# Side-chain swaps in a minibinder against an Hsp90 ATPase activator-like protein

The starting design is a helical minibinder of 75 residues, modelled against a largely helical surface of its target, the Activator of Hsp90 ATPase homologue 1/2-like C-terminal domain-containing protein from unclassified Chloroflexota.

Target sequence: MDARDVSTDPPGATQRWVRMERRLDASAERAFRAWTDPEELARWLPERIEGGLAVGARSVLVWAGARVWWDVLEVHPSNTFLFRRPWLPDESIMTTVRVSVHPVGYGSRVELEDGPFPIDTPAGLDAWAAAIAAWAEALTMLRAHLDSSVDVRPRR

Starting design: MSEELEAFLRSFLRGIQNGSLSSEKIEEIKAVLRGYPLEELRRVVEEIIRREGLDIDVELIMDLFRSYRRYQSRR

Co-folded model of the target and the binder:
């Protein structure tokens, strides 16, 4: 039965976030546009998008066999994009995603934070694991998208 | 050290870094957790990250493993 793992006893440990970052050759402004221009977002993340990405909009990102809504909360140009999204069809796990971009030399760094995930439940733990995989894939796709157009970097 | 474990964890970690991790692979990790102590998993993960220069936080991976192990031990 119990292999007690006292070091994982949970009072402050019942929530988790996904936190990831990637260095990009694209400028911060260019990287931010990839997230906030709906037509561009659809070139690297979903197969298509229904709706816009203005503050207060609900957009639906569409893949074969999946539809995911995003509720856009904040858009601070070339800095921060904030939205809520579900991770399960019954919407029992919904999180806030913050995408931040920062200039680094001639390029940029994108940071993503997604949470909180209530990992003291099976649904929350599975959602957290799914989000880790999904955002790692997304950030890899973002870099590939931006790198294909990097030879002439916009500077603003 | 098991060559099968190392090969699997390498595929898993590369999937995270390169965005090719599937939900199927997440389920396979649950099975691996039943078969190996966390201390061994940590050593193998650290070695792969170091050897291959992966841009992965080992503590994120171990936190995920510990979280699933805790659920398994309670059932």
């Amino acid at each position: 039965m119990d292999a007690r793992d006292v070091s994982t006893d949970p009072p402050g440990a019942t929530q988790r976030w996904v936190r990831m970052e990637r260095r990009l050759d694209a400028s911060a402004e260019r990287a931010f546009r990839a997230w906030t221009d709906p037509e561009e977002l659809a070139r690297w993340l979903p197969e298509r998008i229904e709706g816009g990405l203005a503050v207060g909009a609900r957009s639906v990102l569409v893949w074969a066999g999946a539809r995911v809504w995003w509720d856009v909360l904040e858009v601070h140009p070339s800095n921060t994009f904030l939205f809520r999204r579900p991770w399960l069809p019954d919407e029992s796990i919904m999180t806030t995603v913050r995408v931040s971009v920062h200039p680094v030399g001639y390029g940029s760094r994108v940071e993503l934070e997604d949470g909180p995930f209530p990992i003291d439940t099976p649904a929350g733990l599975d959602a957290w694991a799914a989000a880790i995989a999904a955002w790692a894939e997304a950030l890899t796709m973002l870099r590939a998208h931006l790198d294909s157009s990097v030879d002439v970097r916009p500077r603003r | 050290m098991s060559e099968e474990l190392e090969a699997f964890l390498r595929s898993f970690l590369r999937g995270i870094q390169n965005g090719s991790l599937s939900s199927e692979k997440i389920e396979e990790i649950k099975a691996v957790l039943r078969g190996y102590p966390l201390e061994e998993l940590r050593r193998v993960v650290e070695e792969i990250i170091r050897r291959e220069g992966l841009d992965i936080d080992v503590e994120l991976i171990m936190d995920l493993f510990r979280s699933y192990r805790r659920y398994q031990s309670r059932r």

The binder's helix 4 lays Leu60, Leu64, Tyr68 and Tyr71 along a mostly nonpolar strip that includes target Pro122, Leu125, Trp128, Ala129 and Ile132. Binder Leu21 and Ile26 add packing, Asp63 and Lys30 form salt bridges with target Arg16 and Asp126, respectively, and binder Gln17 has a backbone hydrogen bond with target Thr140.

All structures and binding effects here are computational predictions, not experimental measurements. Each trial is compared with the baseline, the best design up to that point, and swaps carry forward only where stated.

## 1. Q17R/Y71F

Once Q17R/Y71F is made, the binder is predicted to grip the target about as tightly as the baseline does. On helix 4, binder Phe71 keeps the tyrosine's packing against target Asp120, Thr121, Pro122 and Leu125, suggesting that the hydroxyl is dispensable. On helix 1, binder Arg17 loses the hydrogen bond to target Thr140 and brings a like charge near target Arg143.

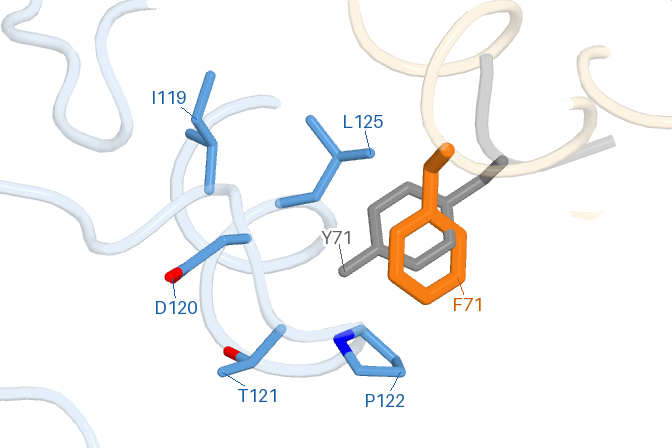
Y71F beside target Asp120, Thr121, Pro122 and Leu125, with the old side chain gray, the new one orange and target residues blue. Throughout, dashed lines are the polar contacts of just the one model drawn; only those that persist from model to model count as bonds in the text.

## 2. G19Q/K30R

For the G19Q/K30R variant, predicted binding strength shrinks sharply. Binder Arg30 on helix 2 pairs with target Glu137 instead of Asp126, and binder loop residue 19 grazes target Arg19 instead of Glu137. The binder shifts, losing the packing of its Leu21 on target Ala133 and its Asp63 on target Arg16. Either the new charge pairing or the loss of glycine's flexibility could be responsible.

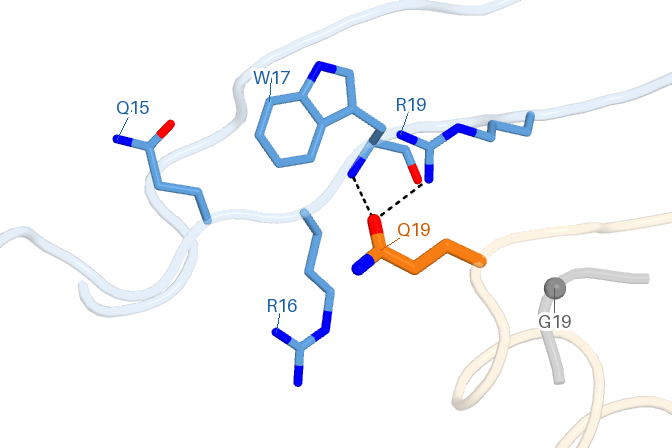
G19Q near target Arg16, Trp17 and Arg19, with the old binder laid onto the new pose.

## 3. S67D/Y68F

The computed effect of S67D/Y68F on binding is strongly unfavorable. The variant cannot be placed reliably, so its contacts are unknown. In the baseline, binder Tyr68 packs against target Leu125 and Ala129 and donates a hydrogen bond to Asp126, which phenylalanine cannot do. The neighboring swap adds charge where binder Ser67 skims target Arg16, Ile119, Leu125 and Trp128, and may also contribute.

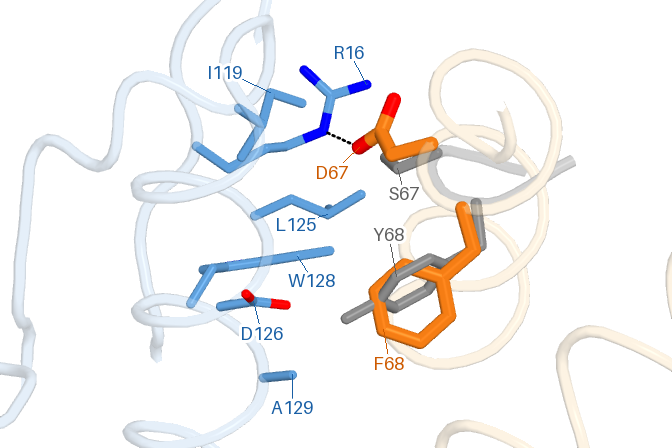
S67D/Y68F with target Arg16, Leu125, Asp126 and Trp128.

## 4. N18G/Y68F

In predicted binding, the N18G/Y68F variant greatly underperforms the baseline. Again no dependable pose emerges. Binder Asn18 only brushes target Thr140 beforehand, although glycine could destabilize helix 1. The recurrence of Y68F points to the hydrogen bond with target Asp126, without isolating it.

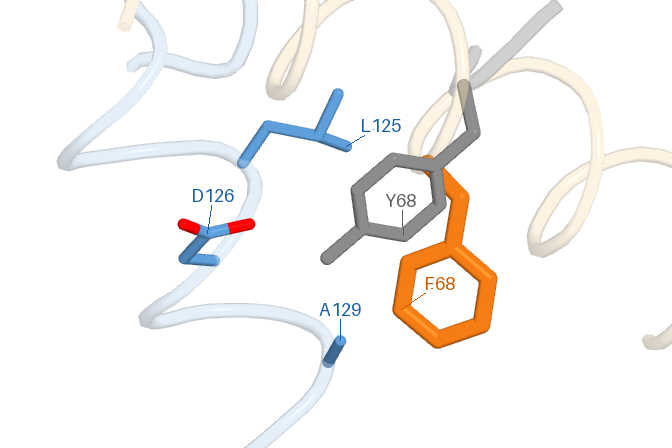
Y68F with target Leu125, Asp126 and Ala129, the variant laid onto the earlier design's pose.

## 5. L64A/S73Q

L64A/S73Q is expected to give a much worse binder. Its position on the target is uncertain. Both swaps lie on helix 4, where the baseline's Ser73 has no lasting target contact but its Leu64 rests against target Trp128, Ala129 and Ile132. Alanine plausibly leaves this hydrophobic patch underfilled.

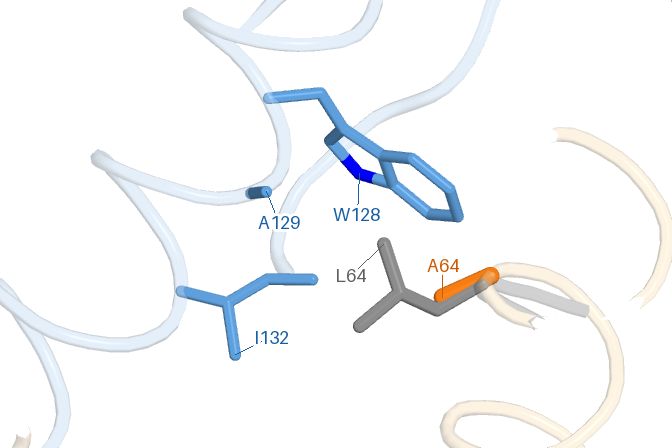
L64A with target Trp128, Ala129 and Ile132, the variant laid onto the earlier design's pose.

## 6. N18Y/D55E

With N18Y/D55E in place, the binder is predicted to grip more tightly than the baseline does. Binder Asp55, in a loop, merely grazes target Glu21, whereas its replacement packs against target Arg22 and forms salt bridges with Arg22 and Arg143. Glutamate's extra methylene probably supplies the reach. Binder Tyr18 also turns a light touch on target Thr140 into packing, so the credit cannot be divided. Both swaps carry forward.

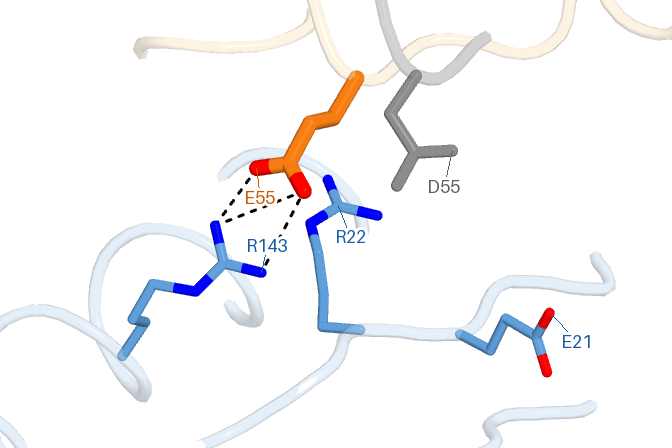
D55E with target Glu21, Arg22 and Arg143.

## 7. Y18R/Y68W

For Y18R/Y68W, modelled binding strength falls steeply. Binder Arg18 gives up packing on target Thr140 and only skims Glu137. Binder Trp68 retains the tyrosine's packing and its hydrogen bond to target Asp126. Elsewhere, binder Leu21 moves from target Ala133 to Ala129, and binder Ile26 settles against target Asp126. The larger ring may disturb the fit, but the contacts do not clearly explain so large a loss.

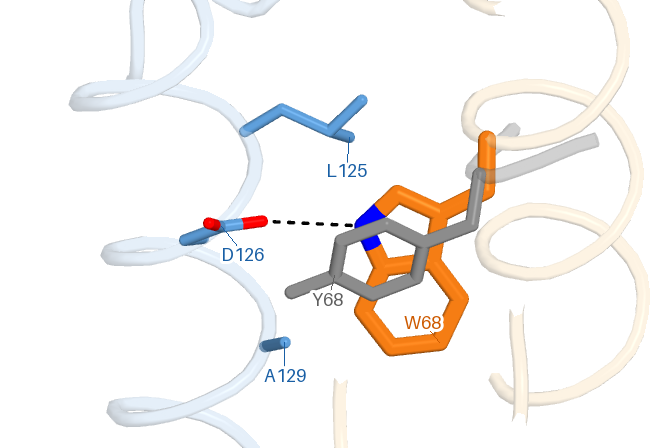
Y68W with target Leu125, Asp126 and Ala129.

## 8. I26L/I56L

The predicted effect of I26L/I56L on binding is favorable. On helix 2, binder Leu26 packs against target Asp126 and Ala129, where the baseline's isoleucine only brushes Asp126. Binder loop residue 56, previously without a steady contact, now grazes target Ala136. Moving the side-chain branch away from the backbone may improve the fit at either site. Both swaps enter the baseline.

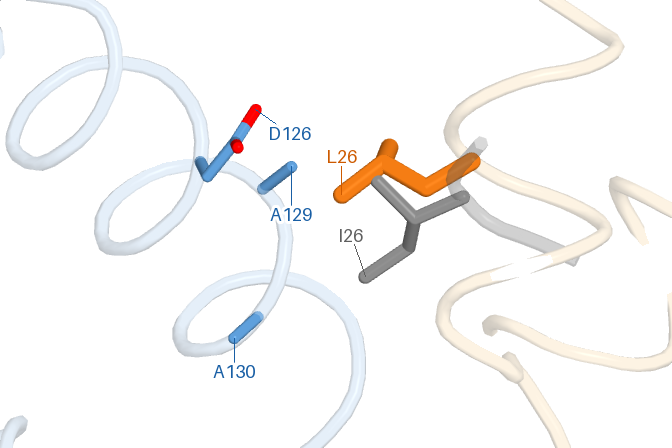
I26L with target Asp126, Ala129 and Ala130.

## 9. L60Q/D63E

The L60Q/D63E variant underperforms the baseline in computed binding. Binder Gln60 still packs against target Ile132 and adds a hydrogen bond to the backbone of target Arg19. Binder Glu63 preserves the salt bridge to target Arg16 and the packing on Arg16 and Trp128. Farther along helix 4, however, binder Tyr71 loses its packing on target Leu125, perhaps because the helix sits differently.

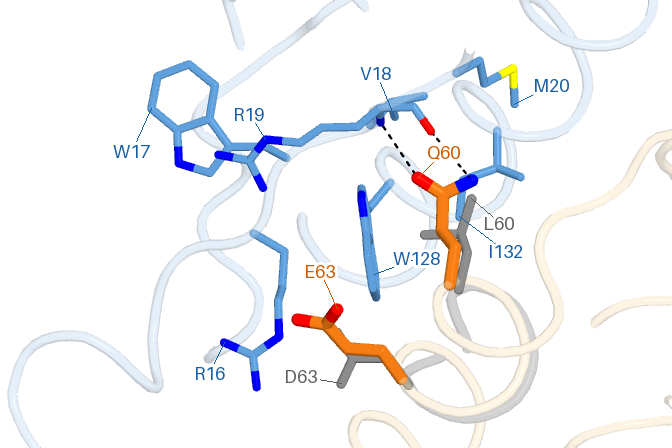
L60Q/D63E with target Arg16, Arg19, Trp128 and Ile132.

## 10. E28R/D63E

By prediction, E28R/D63E probably makes a worse binder. Binder residue 28, on helix 2, has no persistent target contact before or after. Binder Glu63 again keeps the aspartate's partners, while binder Leu26 loses its packing on target Ala129. D63E is common to this trial and the previous one, hinting that extra length is unhelpful where aspartate already reaches.

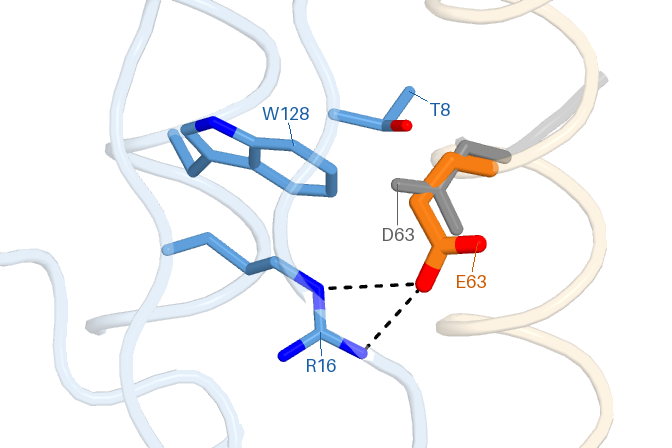
D63E with target Thr8, Arg16 and Trp128.

## 11. D63A/L64F

Once D63A/L64F is made, the binder is expected to grip far more loosely than the baseline does. No reliable arrangement of the complex results. Binder Ala63 cannot form the salt bridge to target Arg16, and binder Phe64 may be too bulky for the space beside target Trp128, Ala129 and Ile132. Either could account for the loss.

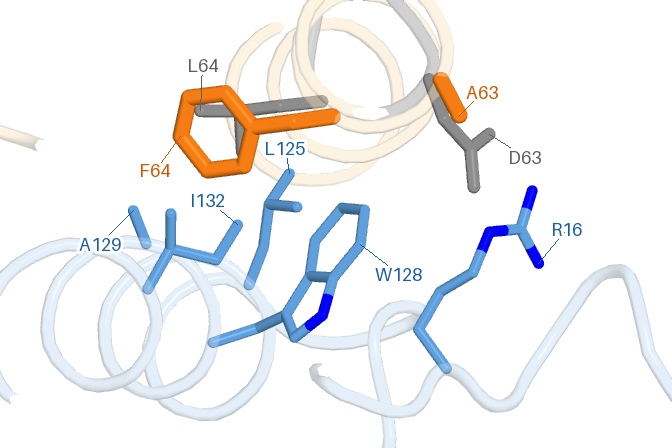
D63A/L64F with target Arg16, Trp128, Ala129 and Ile132, the variant laid onto the earlier design's pose.

## 12. Q17K/L56I

For the Q17K/L56I variant, predicted binding strength shrinks greatly. Binder Lys17 skims target Ala136, Glu137 and Thr140, as the baseline's glutamine does, while binder residue 56 brushes target Asp5 in place of Ala136. Binder Glu55 loses a backbone hydrogen bond with target Arg22, and binder Leu64 no longer packs against target Ile132. Leucine at 56 may help position the loop, though an effect of the lysine cannot be excluded.

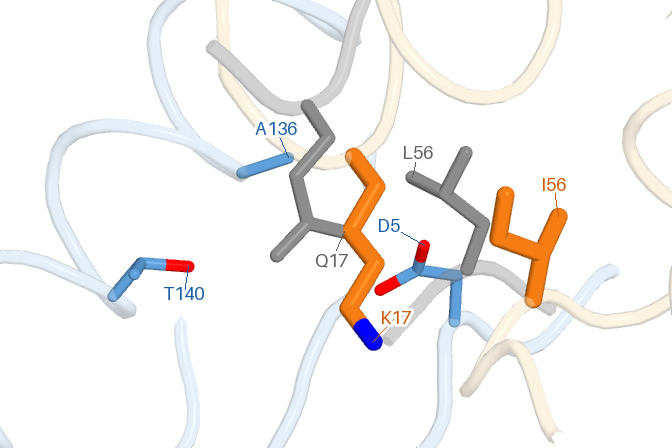
Q17K/L56I with target Asp5, Ala136 and Thr140.

## 13. Y18N/L60Q

The modelled effect of Y18N/L60Q on binding is favorable. Binder Gln60 again hydrogen-bonds to the backbone of target Arg19 while packing against Ile132. Binder residue 18 only grazes target Glu137, both before and after reverting to asparagine. Binder Gln17 gains a hydrogen bond to target Thr140, although binder Leu26 loses its packing on target Ala129 and binder Lys30 its salt bridge with target Asp126.

Glutamine seems suited to this boundary between a nonpolar helix face and a strand's polar backbone. If so, D63E may have masked its benefit in trial 9, but neither trial isolates it. Both swaps carry forward.

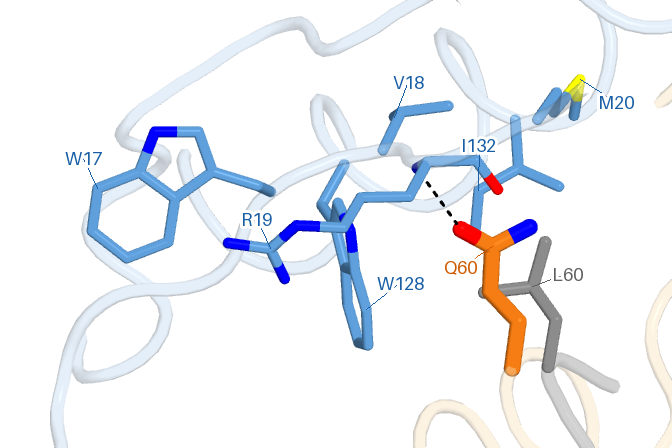
L60Q with target Val18, Arg19, Met20 and Ile132.

## 14. S23E/S67E

Predicted binding of the S23E/S67E variant parallels that of the baseline. Binder residue 23, on helix 2, remains without a steady partner. Binder Glu67 replaces serine's glancing contacts with packing on target Arg16, Ile119 and Trp128 and a salt bridge to Arg16. These bring no evident gain, possibly because binder Asp63 already pairs with that arginine.

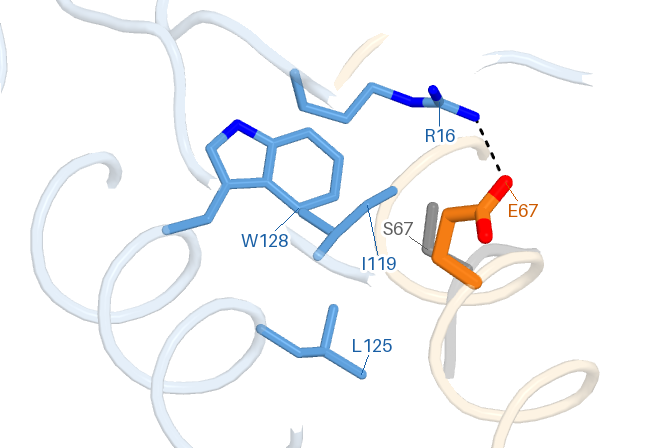
S67E with target Arg16, Ile119, Leu125 and Trp128.

## 15. E55D/R70E

E55D/R70E is computed to give a worse binder. Binder Asp55 keeps the backbone hydrogen bond and packing with target Arg22 and the salt bridge with Arg143, but loses the salt bridge with Arg22. On helix 4, binder Glu70 removes a like charge near target Arg16 without finding a partner. The shortened acid is the likelier cause.

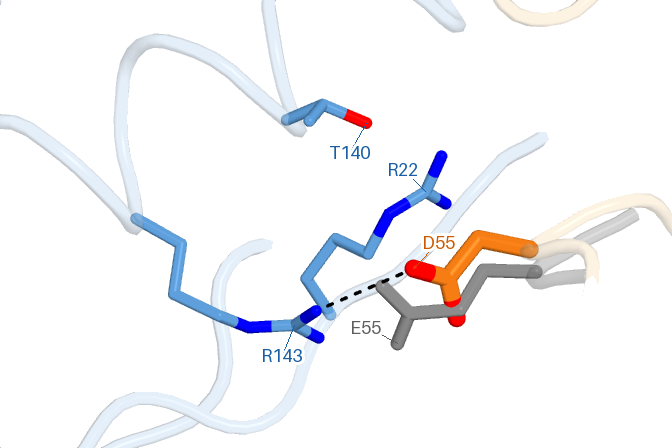
E55D with target Arg22, Thr140 and Arg143.

## 16. E55D/Q60M

After E55D/Q60M, the binder is predicted to hold the target more loosely than the baseline does. Binder Asp55 again lacks the salt bridge to target Arg22. Binder Met60 packs against target Met20 and Ile132 but forfeits the hydrogen bond to the Arg19 backbone. Each swap removes a polar contact, so methionine's own effect is unresolved.

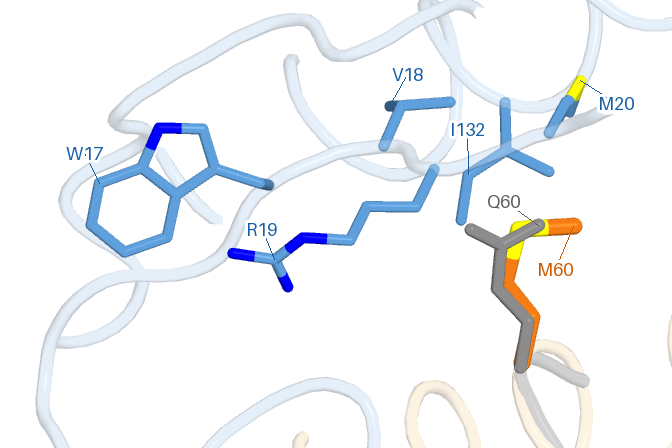
Q60M with target Arg19, Met20 and Ile132.

## 17. E55A/Y71F

For E55A/Y71F, computed binding strength drops sharply. Binder Ala55 still packs against target Arg22 but has no charge to pair with Arg22 or Arg143. Binder Phe71 keeps the ring's contacts and adds target Asp120, and binder Gln60 gains packing on target Val18. Since Y71F appears tolerated in trial 1, the missing carboxylate probably explains the decline.

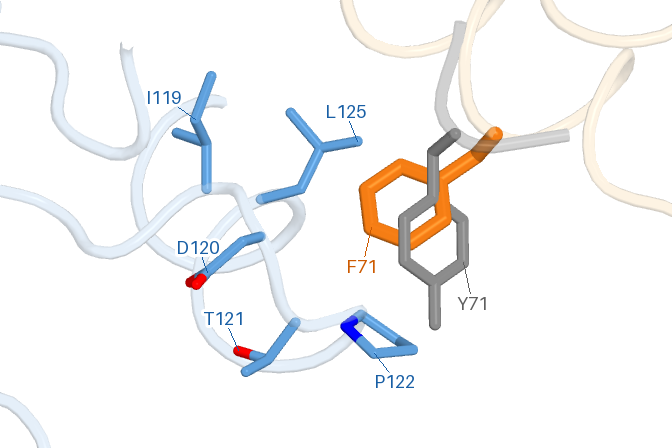
Y71F with target Asp120, Thr121, Pro122 and Leu125.

## 18. S67A/R70V

The predicted effect of S67A/R70V on binding is essentially null. Binder Ala67, like serine, lightly touches target Ile119, Leu125 and Trp128. Binder Val70 removes the positive charge near target Arg16 and makes no lasting contact, suggesting that this repulsion costs little.

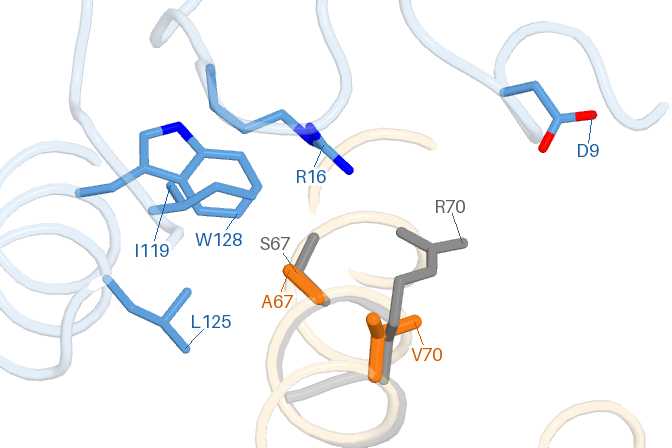
S67A/R70V with target Arg16, Ile119, Leu125 and Trp128.

## 19. G15A/E55D

The G15A/E55D variant underperforms the baseline in modelled binding. On helix 1, binder Ala15 adds a faint contact with target Ala133, and binder Lys30 regains its salt bridge with target Asp126. Neither appears to compensate for binder Asp55 once more missing the salt bridge to target Arg22.

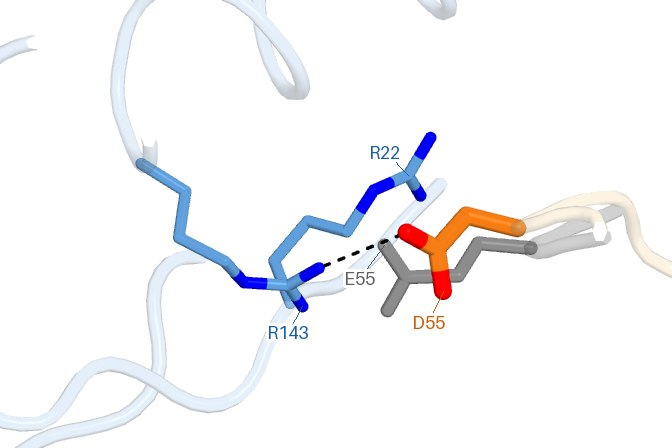
E55D with target Arg22 and Arg143.

## The final design and what the target favors

The best design comes from trial 13. It differs from the start by I26L/D55E/I56L/L60Q and is predicted to bind far better, with a confidently modelled interface.

Final design: MSEELEAFLRSFLRGIQNGSLSSEKLEEIKAVLRGYPLEELRRVVEEIIRREGLELDVEQIMDLFRSYRRYQSRR

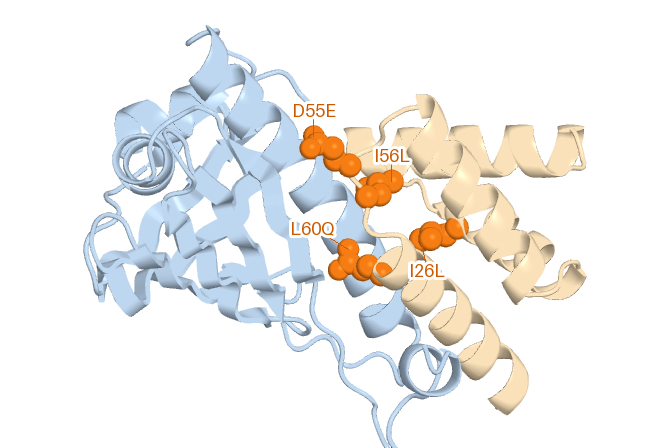
The final complex, with the target pale blue, the binder pale orange and side chains that differ from the start as orange spheres.

The predictions favor a helix whose side chains match the target's nonpolar strip in size: binder Leu64 against target Trp128 and Ala129, binder Tyr68 against target Leu125 with a hydrogen bond to Asp126, and an aromatic ring at binder position 71 near target Pro122. Binder Ile16 and Leu21 extend the packing to target Ala133, and leucine appears preferable to isoleucine at binder positions 26 and 56, taken together.

Around this strip, they favor polar groups of suitable reach: glutamate at binder position 55 to span target Arg22 and Arg143, aspartate at 63 for target Arg16, and glutamine at 60 for the target's Arg19 backbone. Binder positions 23 and 70 seem permissive, and 67 accepts serine, alanine or glutamate.

Because the swaps come in pairs, single-position preferences remain inferences. With that caution, the predictions argue against shortening or removing the binder's acid at 55, lengthening or removing its acid at 63, replacing its Leu64 with a much smaller or larger residue, or exchanging its Tyr68 for phenylalanine or tryptophan.